The starting design was a 117-residue nanobody set against a largely helical face of an acyl carrier protein from Methylobacterium. All structures and binding outcomes here were computed rather than measured, and may be mistaken.

Target sequence: MTPPTSTSSRSDRGAVEAAARATFARLVETWGRPDLENPGPEDDVYERLDSFAVVELLLETESEIERTVGRYVPLANESILDSTKSPLRRFQGWIDYVAETVEHG

Starting nanobody: QVQLVESGGGLVQAGDSLRLSCAASGRTSSIFMWGWFRQAPGKERERVASIFTDFDYRDYADSVKGRFTISRDNAKRTLYLQMNTLKPEDTAVYYCAALVRPPNHYWGQGTQVTVSS

Predicted starting complex, target first:
Amino acid sequence: MTPPTSTSSRSDRGAVEAAARATFARLVETWGRPDLENPGPEDDVYERLDSFAVVELLLETESEIERTVGRYVPLANESILDSTKSPLRRFQGWIDYVAETVEHG
Amino acid sequence: QVQLVESGGGLVQAGDSLRLSCAASGRTSSIFMWGWFRQAPGKERERVASIFTDFDYRDYADSVKGRFTISRDNAKRTLYLQMNTLKPEDTAVYYCAALVRPPNHYWGQGTQVTVSS
Repeated sequence: MTPPTSTSSRSDRGAVEAAARATFARLVETWGRPDLENPGPEDDVYERLDSFAVVELLLETESEIERTVGRYVPLANESILDSTKSPLRRFQGWIDYVAETVEHG
Repeated sequence: QVQLVESGGGLVQAGDSLRLSCAASGRTSSIFMWGWFRQAPGKERERVASIFTDFDYRDYADSVKGRFTISRDNAKRTLYLQMNTLKPEDTAVYYCAALVRPPNHYWGQGTQVTVSS
């Protein structure tokens, strides 16, 4: 009995994570925020963005993910805007949230 | 493909109220987030208030909480900002902004609010 194939899931996940990271990097440049370049995995991005920027990141990431996986996956969730629960409180948390949402969506 | 036009700015005295309007036209059903920003001379543009079309959620800058109220009328395709107890530090050009799907952002031309002491 072979275990469930994780190859397709891991193949998509790698591409999804790369798309999310690239989207963030592009937005940092667009925003003129060099202080946000190359965030560490534990960096608190939420405290350094206003809600407009958070939503822009959300929508741009949705668009890039759609291009990457060929289907629309809504990332919008009220918790993203919640100051204590947002996955953006850790940059890796955001990357994981995006990848997991695509996996289960 | 969304156009935004602000109105309602003017010169008032400290303590007065003003109501700003932002009329939206075009593909307004694509708007996900709608909001107000302001920019005082020599300062960076700052968020004032936002409202989401999919959530019952409103967000305000700390400096305006309790004084300003954002609202919308979907039938009229209009966003409002009720500004009460105005202070000289509220003096700025106020801009309406929208984030849409697929991702893009649109800005109005701005409306000047001047609060004299």

Residues are numbered sequentially along each chain, not by an antibody scheme. The nanobody covered a hydrophobic strip formed by target Phe52, Val55 and Leu59. Binder Phe37, Ala97, Leu99 and Trp107 gathered around target Phe52, while Phe32 and Met33 of CDR1, the first binding loop, lay against target Val55.

On one side, the aromatic CDR2 residues Phe52, Phe55 and Tyr57 met the target loop carrying Ala76 and Leu81 (both chains have a Phe52). On the other, CDR3 reached a more polar surface. There binder Arg101 formed a salt bridge with target Glu62, binder His105 hydrogen-bonded to target Glu56, and binder Pro103 rested on target Leu59, Glu60 and Ser63.

## Candidate 1

Mutating binder Tyr57 to Ile in CDR2 and Val100 to Thr in CDR3 improved predicted binding. Isoleucine kept the tyrosine's contact with target Leu81, suggesting that a ring was unnecessary there, and position 100 still only grazed target Leu59. Elsewhere, packing appeared against target Asp50, Ser51 and Glu56, while binder Trp107 left target Phe52. Neither mutation could be credited alone, and both were carried forward.

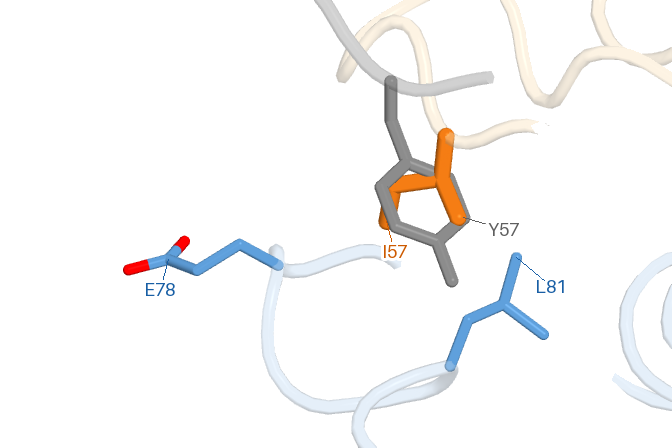
Binder Tyr57 to Ile beside target Glu78 and Leu81, with the old side chain gray, the new one orange and target residues blue. Only one of the repeated predictions is pictured each time, with dashes for its possible hydrogen bonds; some don't hold up in repeat predictions, and the text doesn't count them.

## Candidate 2

Binder Ser50 to Thr in CDR2, with Leu99 to Asp in CDR3, gave a large predicted loss. Ser50 had hydrogen-bonded to target Ser51 and touched target Phe52, whereas threonine made neither interaction. Leu99 had lain against target Phe52 and Glu56, and aspartate met target Leu59 instead. Burying a charge on this hydrophobic strip was probably costly, although the missing hydrogen bond may also have mattered.

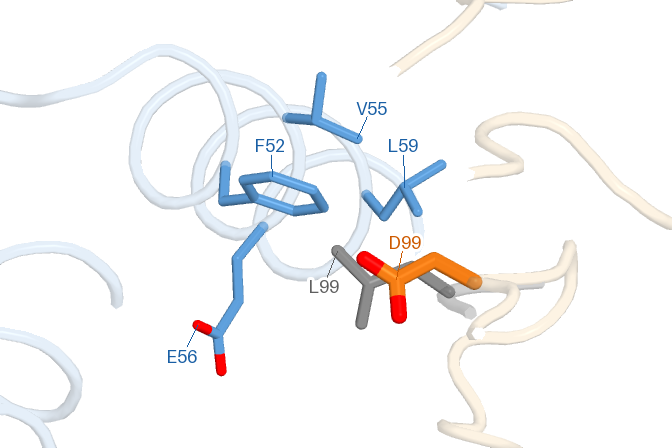
Binder Leu99 to Asp among target Phe52, Val55, Glu56 and Leu59.

## Candidate 3

With binder Met33 to Ile in CDR1 and Thr53 to Val in CDR2, the design came out ahead in the prediction. Ile33 touched target Ser51, Phe52 and Val55 just as methionine had, and position 53 made no lasting contact in either form. Binder Leu99 gained target Leu59, while binder Arg101 lost packing against target Tyr72. These contacts did not clearly explain the gain, though the less flexible isoleucine may have steadied the fit. Both mutations were kept.

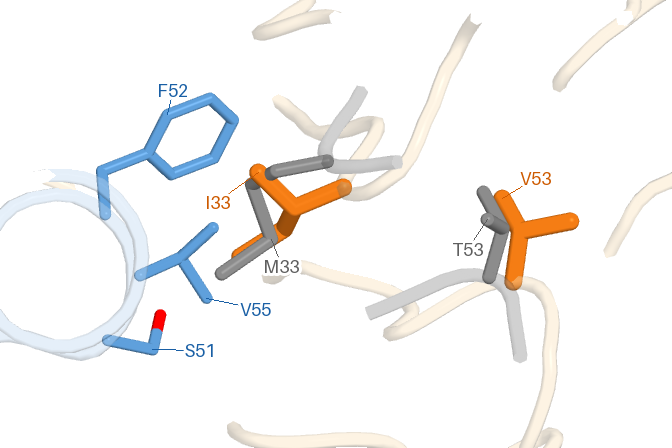
Binder Met33 to Ile and Thr53 to Val, with target Ser51, Phe52 and Val55.

## Candidate 4

Three binder mutations, Trp34 to Ile in CDR1 and Arg101 to Tyr and His105 to Tyr in CDR3, produced a predicted gain. Arg101 had touched target Leu59, paired with Glu62 and hydrogen-bonded to Tyr72. Tyrosine gave up those polar links but lay against all three residues and target Ser63, and formed a hydrogen bond to target Glu66.

Binder Tyr105 lost the histidine's hydrogen bond to target Glu56, stayed against that residue and also reached target Phe52. Position 34 remained marginal, and binder Phe32 lost target Val55 and Ala76. Broader aromatic packing plausibly outweighed these losses, though no mutation was tested alone. With all three, this became the best design so far.

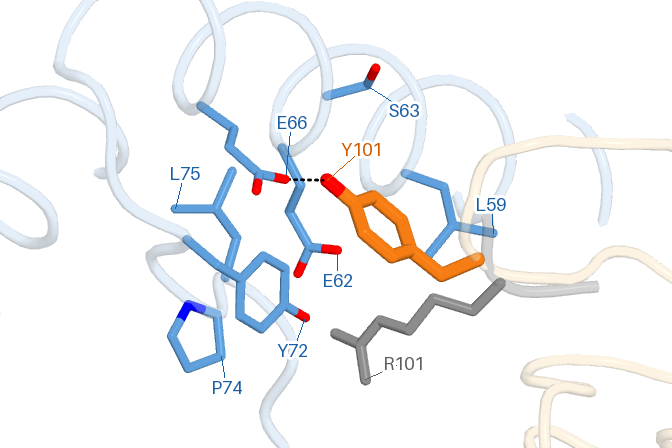
Binder Arg101 to Tyr near target Leu59, Glu62, Ser63, Glu66 and Tyr72.

## Candidate 5

Binder Asp54 to Glu in CDR2 and Pro103 to Ile in CDR3 reduced predicted binding. Position 54 went from no steady contact to brushing target Ala76. Isoleucine kept the proline's contacts with target Leu59 and Glu60 but missed Ser63. Binder Tyr101 lost target Glu62 and its bond to Glu66, although binder Tyr105 gained a hydrogen bond to target Glu56. Proline restricts the backbone, so it may have held the loop in a shape that seated Tyr101.

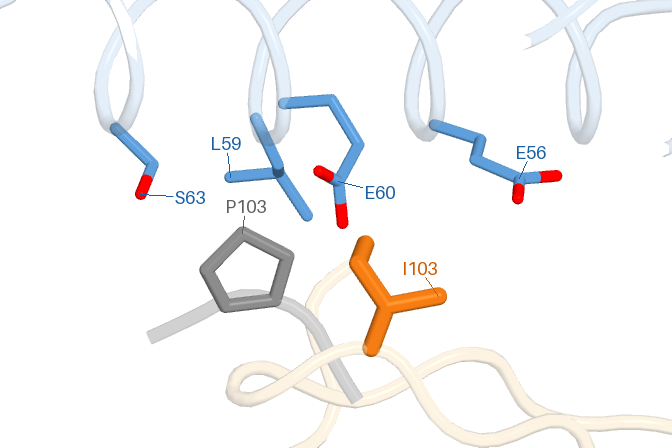
Binder Pro103 to Ile beside target Glu56, Leu59, Glu60 and Ser63.

## Candidate 6

Combining binder Gly35 to Ser, Phe52 to Arg and Ala98 to Ile, one in each CDR, left the design far behind candidate 4 in the prediction. It could not be placed reliably on the target, so its contacts were unknown. Binder Phe52 had covered target Val55 and Leu81, an unpromising site for a charge. Positions 35 and 98 had only skimmed target Phe52 and may have lacked room for larger side chains.

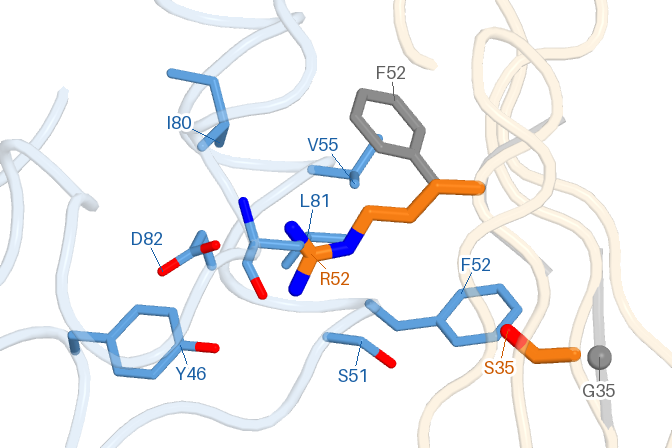
Binder Phe52 to Arg and Gly35 to Ser, laid onto the earlier pose near target Ser51, Phe52, Val55 and Leu81.

## Candidate 7

Binder Phe52 to Met, Pro103 to Trp and Tyr105 to Ile brought a large predicted loss, with no dependable binding position. The mutations removed one aromatic ring from target Val55 and Leu81 and another from target Phe52 and Glu56, and replaced the compact proline with the bulkiest side chain. Any of these could have spoiled the fit.

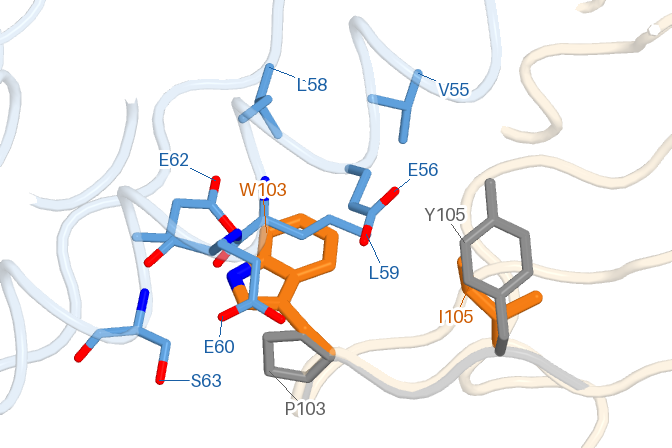
Binder Pro103 to Trp and Tyr105 to Ile, overlaid on the earlier pose beside target Glu56, Leu59, Glu60 and Ser63.

## Candidate 8

After binder Ser29 to Asp in CDR1 and Pro103 to Ile, predicted binding was greatly reduced. Neither residue at position 29 engaged the target. Ile103 again lacked the contact with target Ser63, and binder Tyr101 lost target Leu59, Ser63 and its bond to Glu66. The hydrogen bond from binder Tyr105 to target Glu56 reappeared but apparently could not compensate.

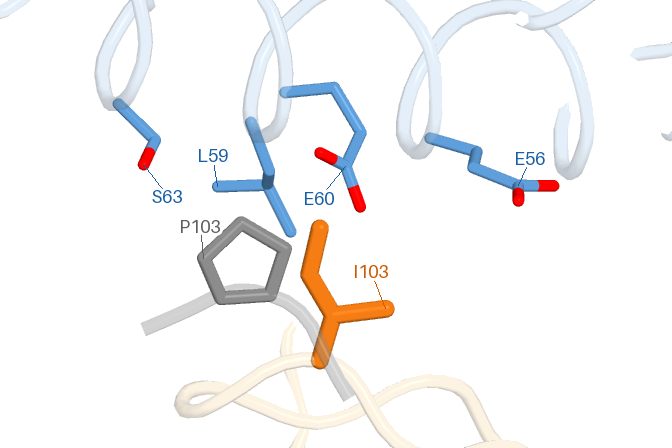
Binder Pro103 to Ile, with target Glu56, Leu59, Glu60 and Ser63.

## Candidate 9

The candidate carrying binder Asp59 to Tyr, Tyr101 to Arg and Pro103 to His fell far behind in the prediction. In CDR2, Tyr59 kept target Ser51 and added Leu81. Arg101 recovered its links to target Glu62 and Tyr72 but lacked Ser63 and Glu66, while His103 exchanged target Ser63 for Glu56 and hydrogen-bonded to Glu60. Binder Phe55, Ile57 and Tyr105 also lost contacts. The new polar bonds seemed a poor exchange for the previous fit.

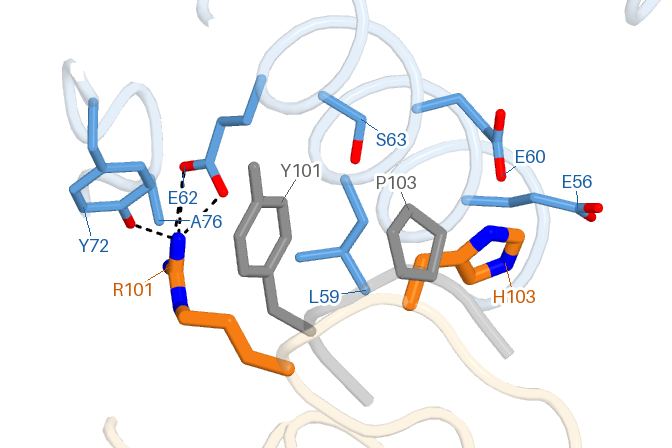
Binder Tyr101 to Arg and Pro103 to His near target Leu59, Glu60, Glu62, Ser63 and Tyr72.

## Candidate 10

Binder Gly35 to Asp, Ile57 to Phe and Thr100 to Pro sharply reduced predicted binding, and no reliable complex emerged. In the best design so far, Ile57 touched target Glu78, while the other two positions hardly met the target. A buried charge at 35 or a newly constrained backbone at 100 might have distorted the nanobody itself.

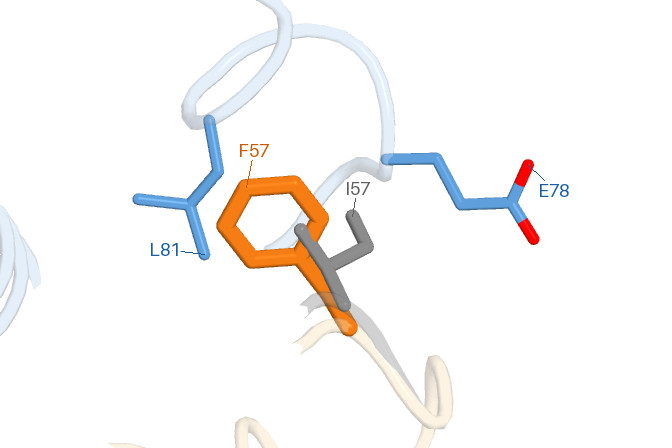
Binder Ile57 to Phe beside target Glu78 and Leu81.

## Candidate 11

Mutating binder Ser50 to Arg, Phe55 to Trp and Thr100 to Val caused a large predicted loss and left the placement uncertain. The small Ser50 had fitted against target Ser51 and Phe52, where arginine would probably be crowded. Tryptophan may also have disturbed the fit of binder Phe55 along target Ala76, Asn77 and Glu78.

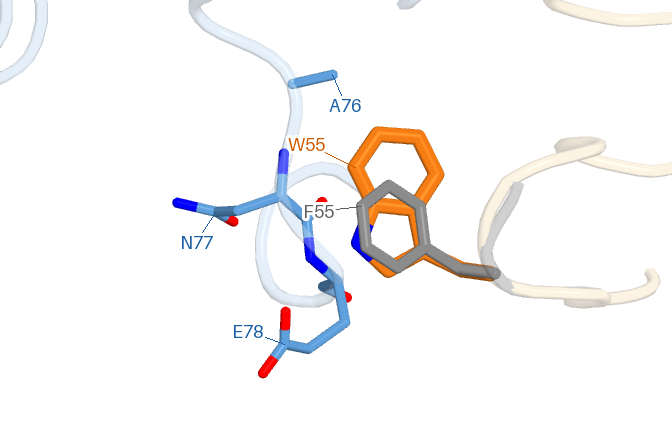
Binder Phe55 to Trp, laid onto the earlier pose beside target Ala76, Asn77 and Glu78.

## Candidate 12

Binder Asp56 to Gly in CDR2, paired with Pro103 to Ile, came out far behind in the prediction. Position 56 had no steady partner before or after. Ile103 touched target Glu56 but left Ser63, and binder Tyr101 lost target Glu62, Ser63 and the bond to Glu66. Once more, replacing the proline appeared to unseat the nearby tyrosine.

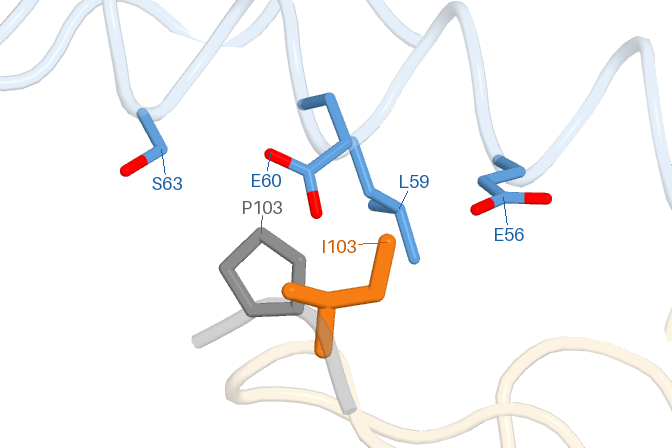
Binder Pro103 to Ile near target Glu56, Leu59, Glu60 and Ser63.

## Candidate 13

Two CDR3 mutations, Thr100 to Val and Pro103 to Ile, greatly reduced predicted binding. Valine lost the threonine's glancing contact with target Leu59, isoleucine missed target Ser63, and binder Tyr101 stopped packing against target Leu59, Glu62 and Ser63. Ile103 had now accompanied a predicted loss with four different partners, making it the likely common cause, although it was not tested alone.

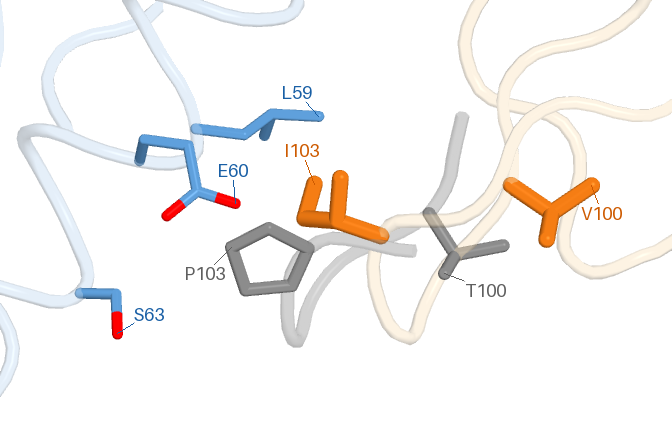
Binder Pro103 to Ile and Thr100 to Val, with target Leu59, Glu60 and Ser63.

## Candidate 14

For binder Gly35 to Lys with Phe55 to Asn, the predicted loss was large, and the bound arrangement was unresolved. Lysine introduced a long, charged side chain near target Phe52, where glycine had none. Asparagine removed the ring that had covered target Ala76, Asn77 and Glu78. Either crowding or lost packing could have been responsible.

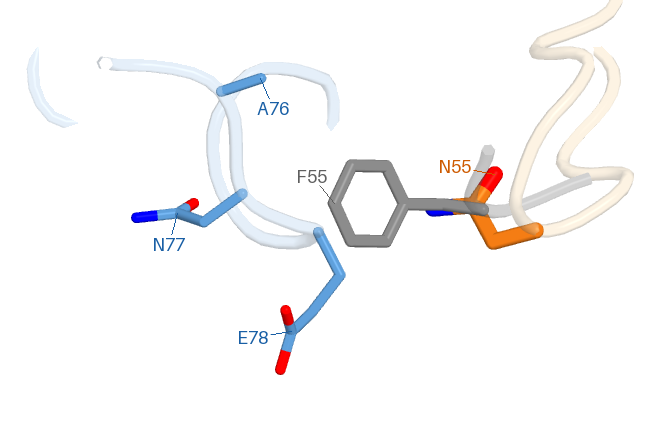
Binder Phe55 to Asn, overlaid on the earlier pose with target Ala76, Asn77 and Glu78.

## Candidate 15

Binder Ser50 to Met, Phe55 to Asn and Tyr101 to His put the design far behind in the prediction, without a trustworthy placement. Methionine lacked the hydroxyl that serine could offer target Ser51, and asparagine gave the target loop less surface to rest on. Histidine, being shorter than tyrosine, may have been unable to reach target Glu66.

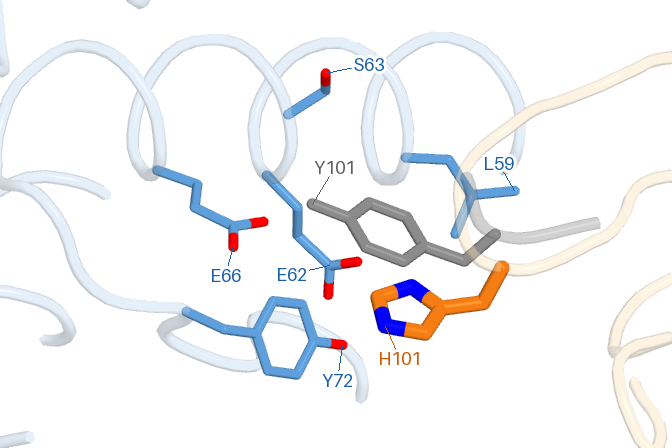
Binder Tyr101 to His, laid onto the earlier pose among target Leu59, Glu62, Ser63, Glu66 and Tyr72.

## Candidate 16

With binder Tyr101 to Arg and Tyr105 to Ala, predicted binding was much reduced. Arginine restored the salt bridge to target Glu62 but lacked the tyrosine's contacts with Ser63 and Glu66. Alanine reached neither target Phe52 nor Glu56, and binder Pro103 lost target Ser63. Binder Phe32 regained target Val55 and Ala76, yet the result suggested that the tyrosine pair was worth more.

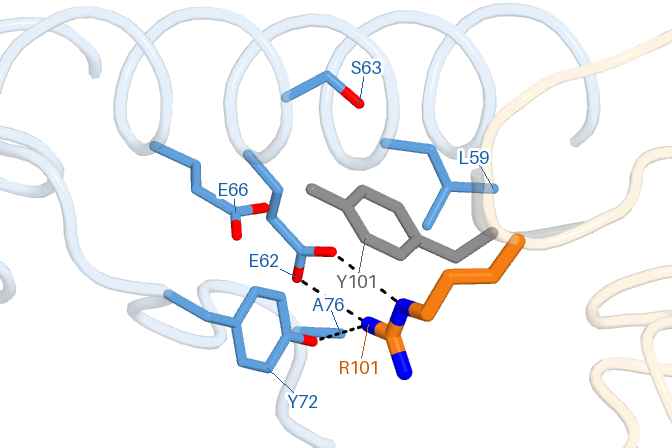
Binder Tyr101 to Arg beside target Leu59, Glu62, Ser63, Glu66 and Tyr72.

## Candidate 17

Binder Asp59 to Pro and Pro103 to Arg led to a large predicted loss, and the nanobody found no clear position on the target. Arginine might seem a natural partner for target Glu60, but it removed the proline's constraint on CDR3. Meanwhile, proline at 59 may have distorted the backbone where aspartate had touched target Ser51.

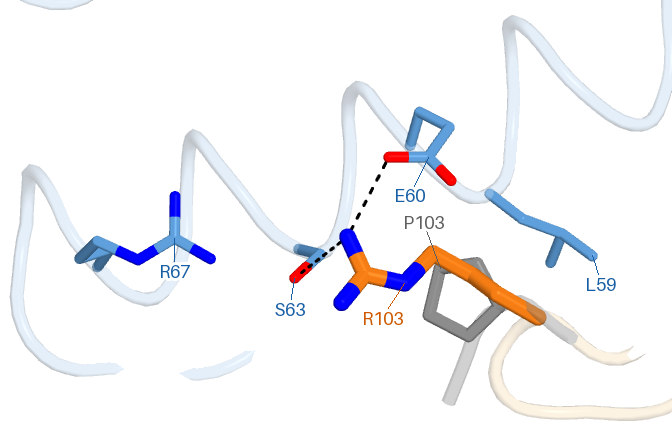
Binder Pro103 to Arg, with target Leu59, Glu60, Ser63 and Arg67.

## Candidate 18

Binder Ile33 to Val, Phe55 to Tyr and Tyr105 to Phe greatly reduced predicted binding. The shorter Val33 lost target Ser51, and Tyr55 kept target Glu78 but left Ala76 and Asn77. Phe105 retained target Phe52 and Glu56, while the unmutated binder Tyr101 lost target Glu62, Ser63 and Glu66. Together, three chemically modest mutations appeared to loosen both ends of the interface.

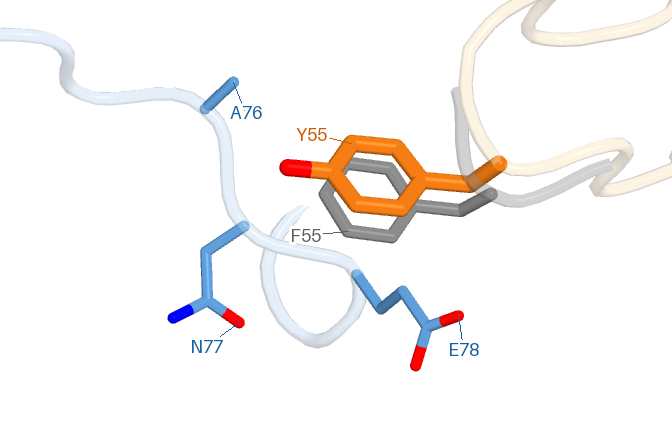
Binder Phe55 to Tyr beside target Ala76, Asn77 and Glu78.

## The final design

Candidate 4 was the best overall, far ahead of the starting design in the prediction. It carried Met33 to Ile, Trp34 to Ile, Thr53 to Val, Tyr57 to Ile, Val100 to Thr, Arg101 to Tyr and His105 to Tyr, and its interface was modelled with confidence.

Final nanobody: QVQLVESGGGLVQAGDSLRLSCAASGRTSSIFIIGWFRQAPGKERERVASIFVDFDIRDYADSVKGRFTISRDNAKRTLYLQMNTLKPEDTAVYYCAALTYPPNYYWGQGTQVTVSS

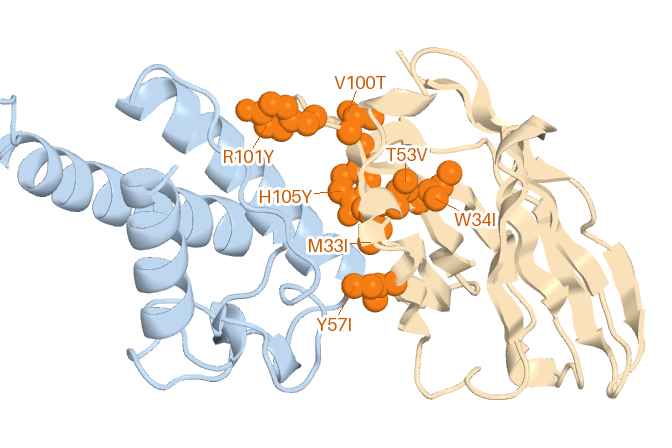
The final complex, with the target pale blue, the binder pale orange and side chains that differ from the start as orange spheres.

The predictions favored hydrophobic cover for target Phe52, Val55 and Leu59, supplied by binder Phe32, Ile33, Phe37, Phe52, Ala97 and Leu99. Beside this core, they favored a small hydrogen-bonding serine at binder position 50 for target Ser51, and phenylalanine at binder position 55 for the target loop from Ala76 to Glu78.

Along the target's acidic helix, the preferred CDR3 had tyrosines at 101 and 105 and proline at 103. Despite the many target glutamates, ring packing and a hydrogen bond to Glu66 fared better than the combinations offering a salt bridge.

Because mutations always came in groups, the cautions for single positions remain inferences. The predictions argued against putting charge on the hydrophobic strip, enlarging binder Gly35 or Ser50, and replacing binder Phe55 or Pro103. They favored a nanobody that kept the strip covered and held Tyr101 closely against the target helix.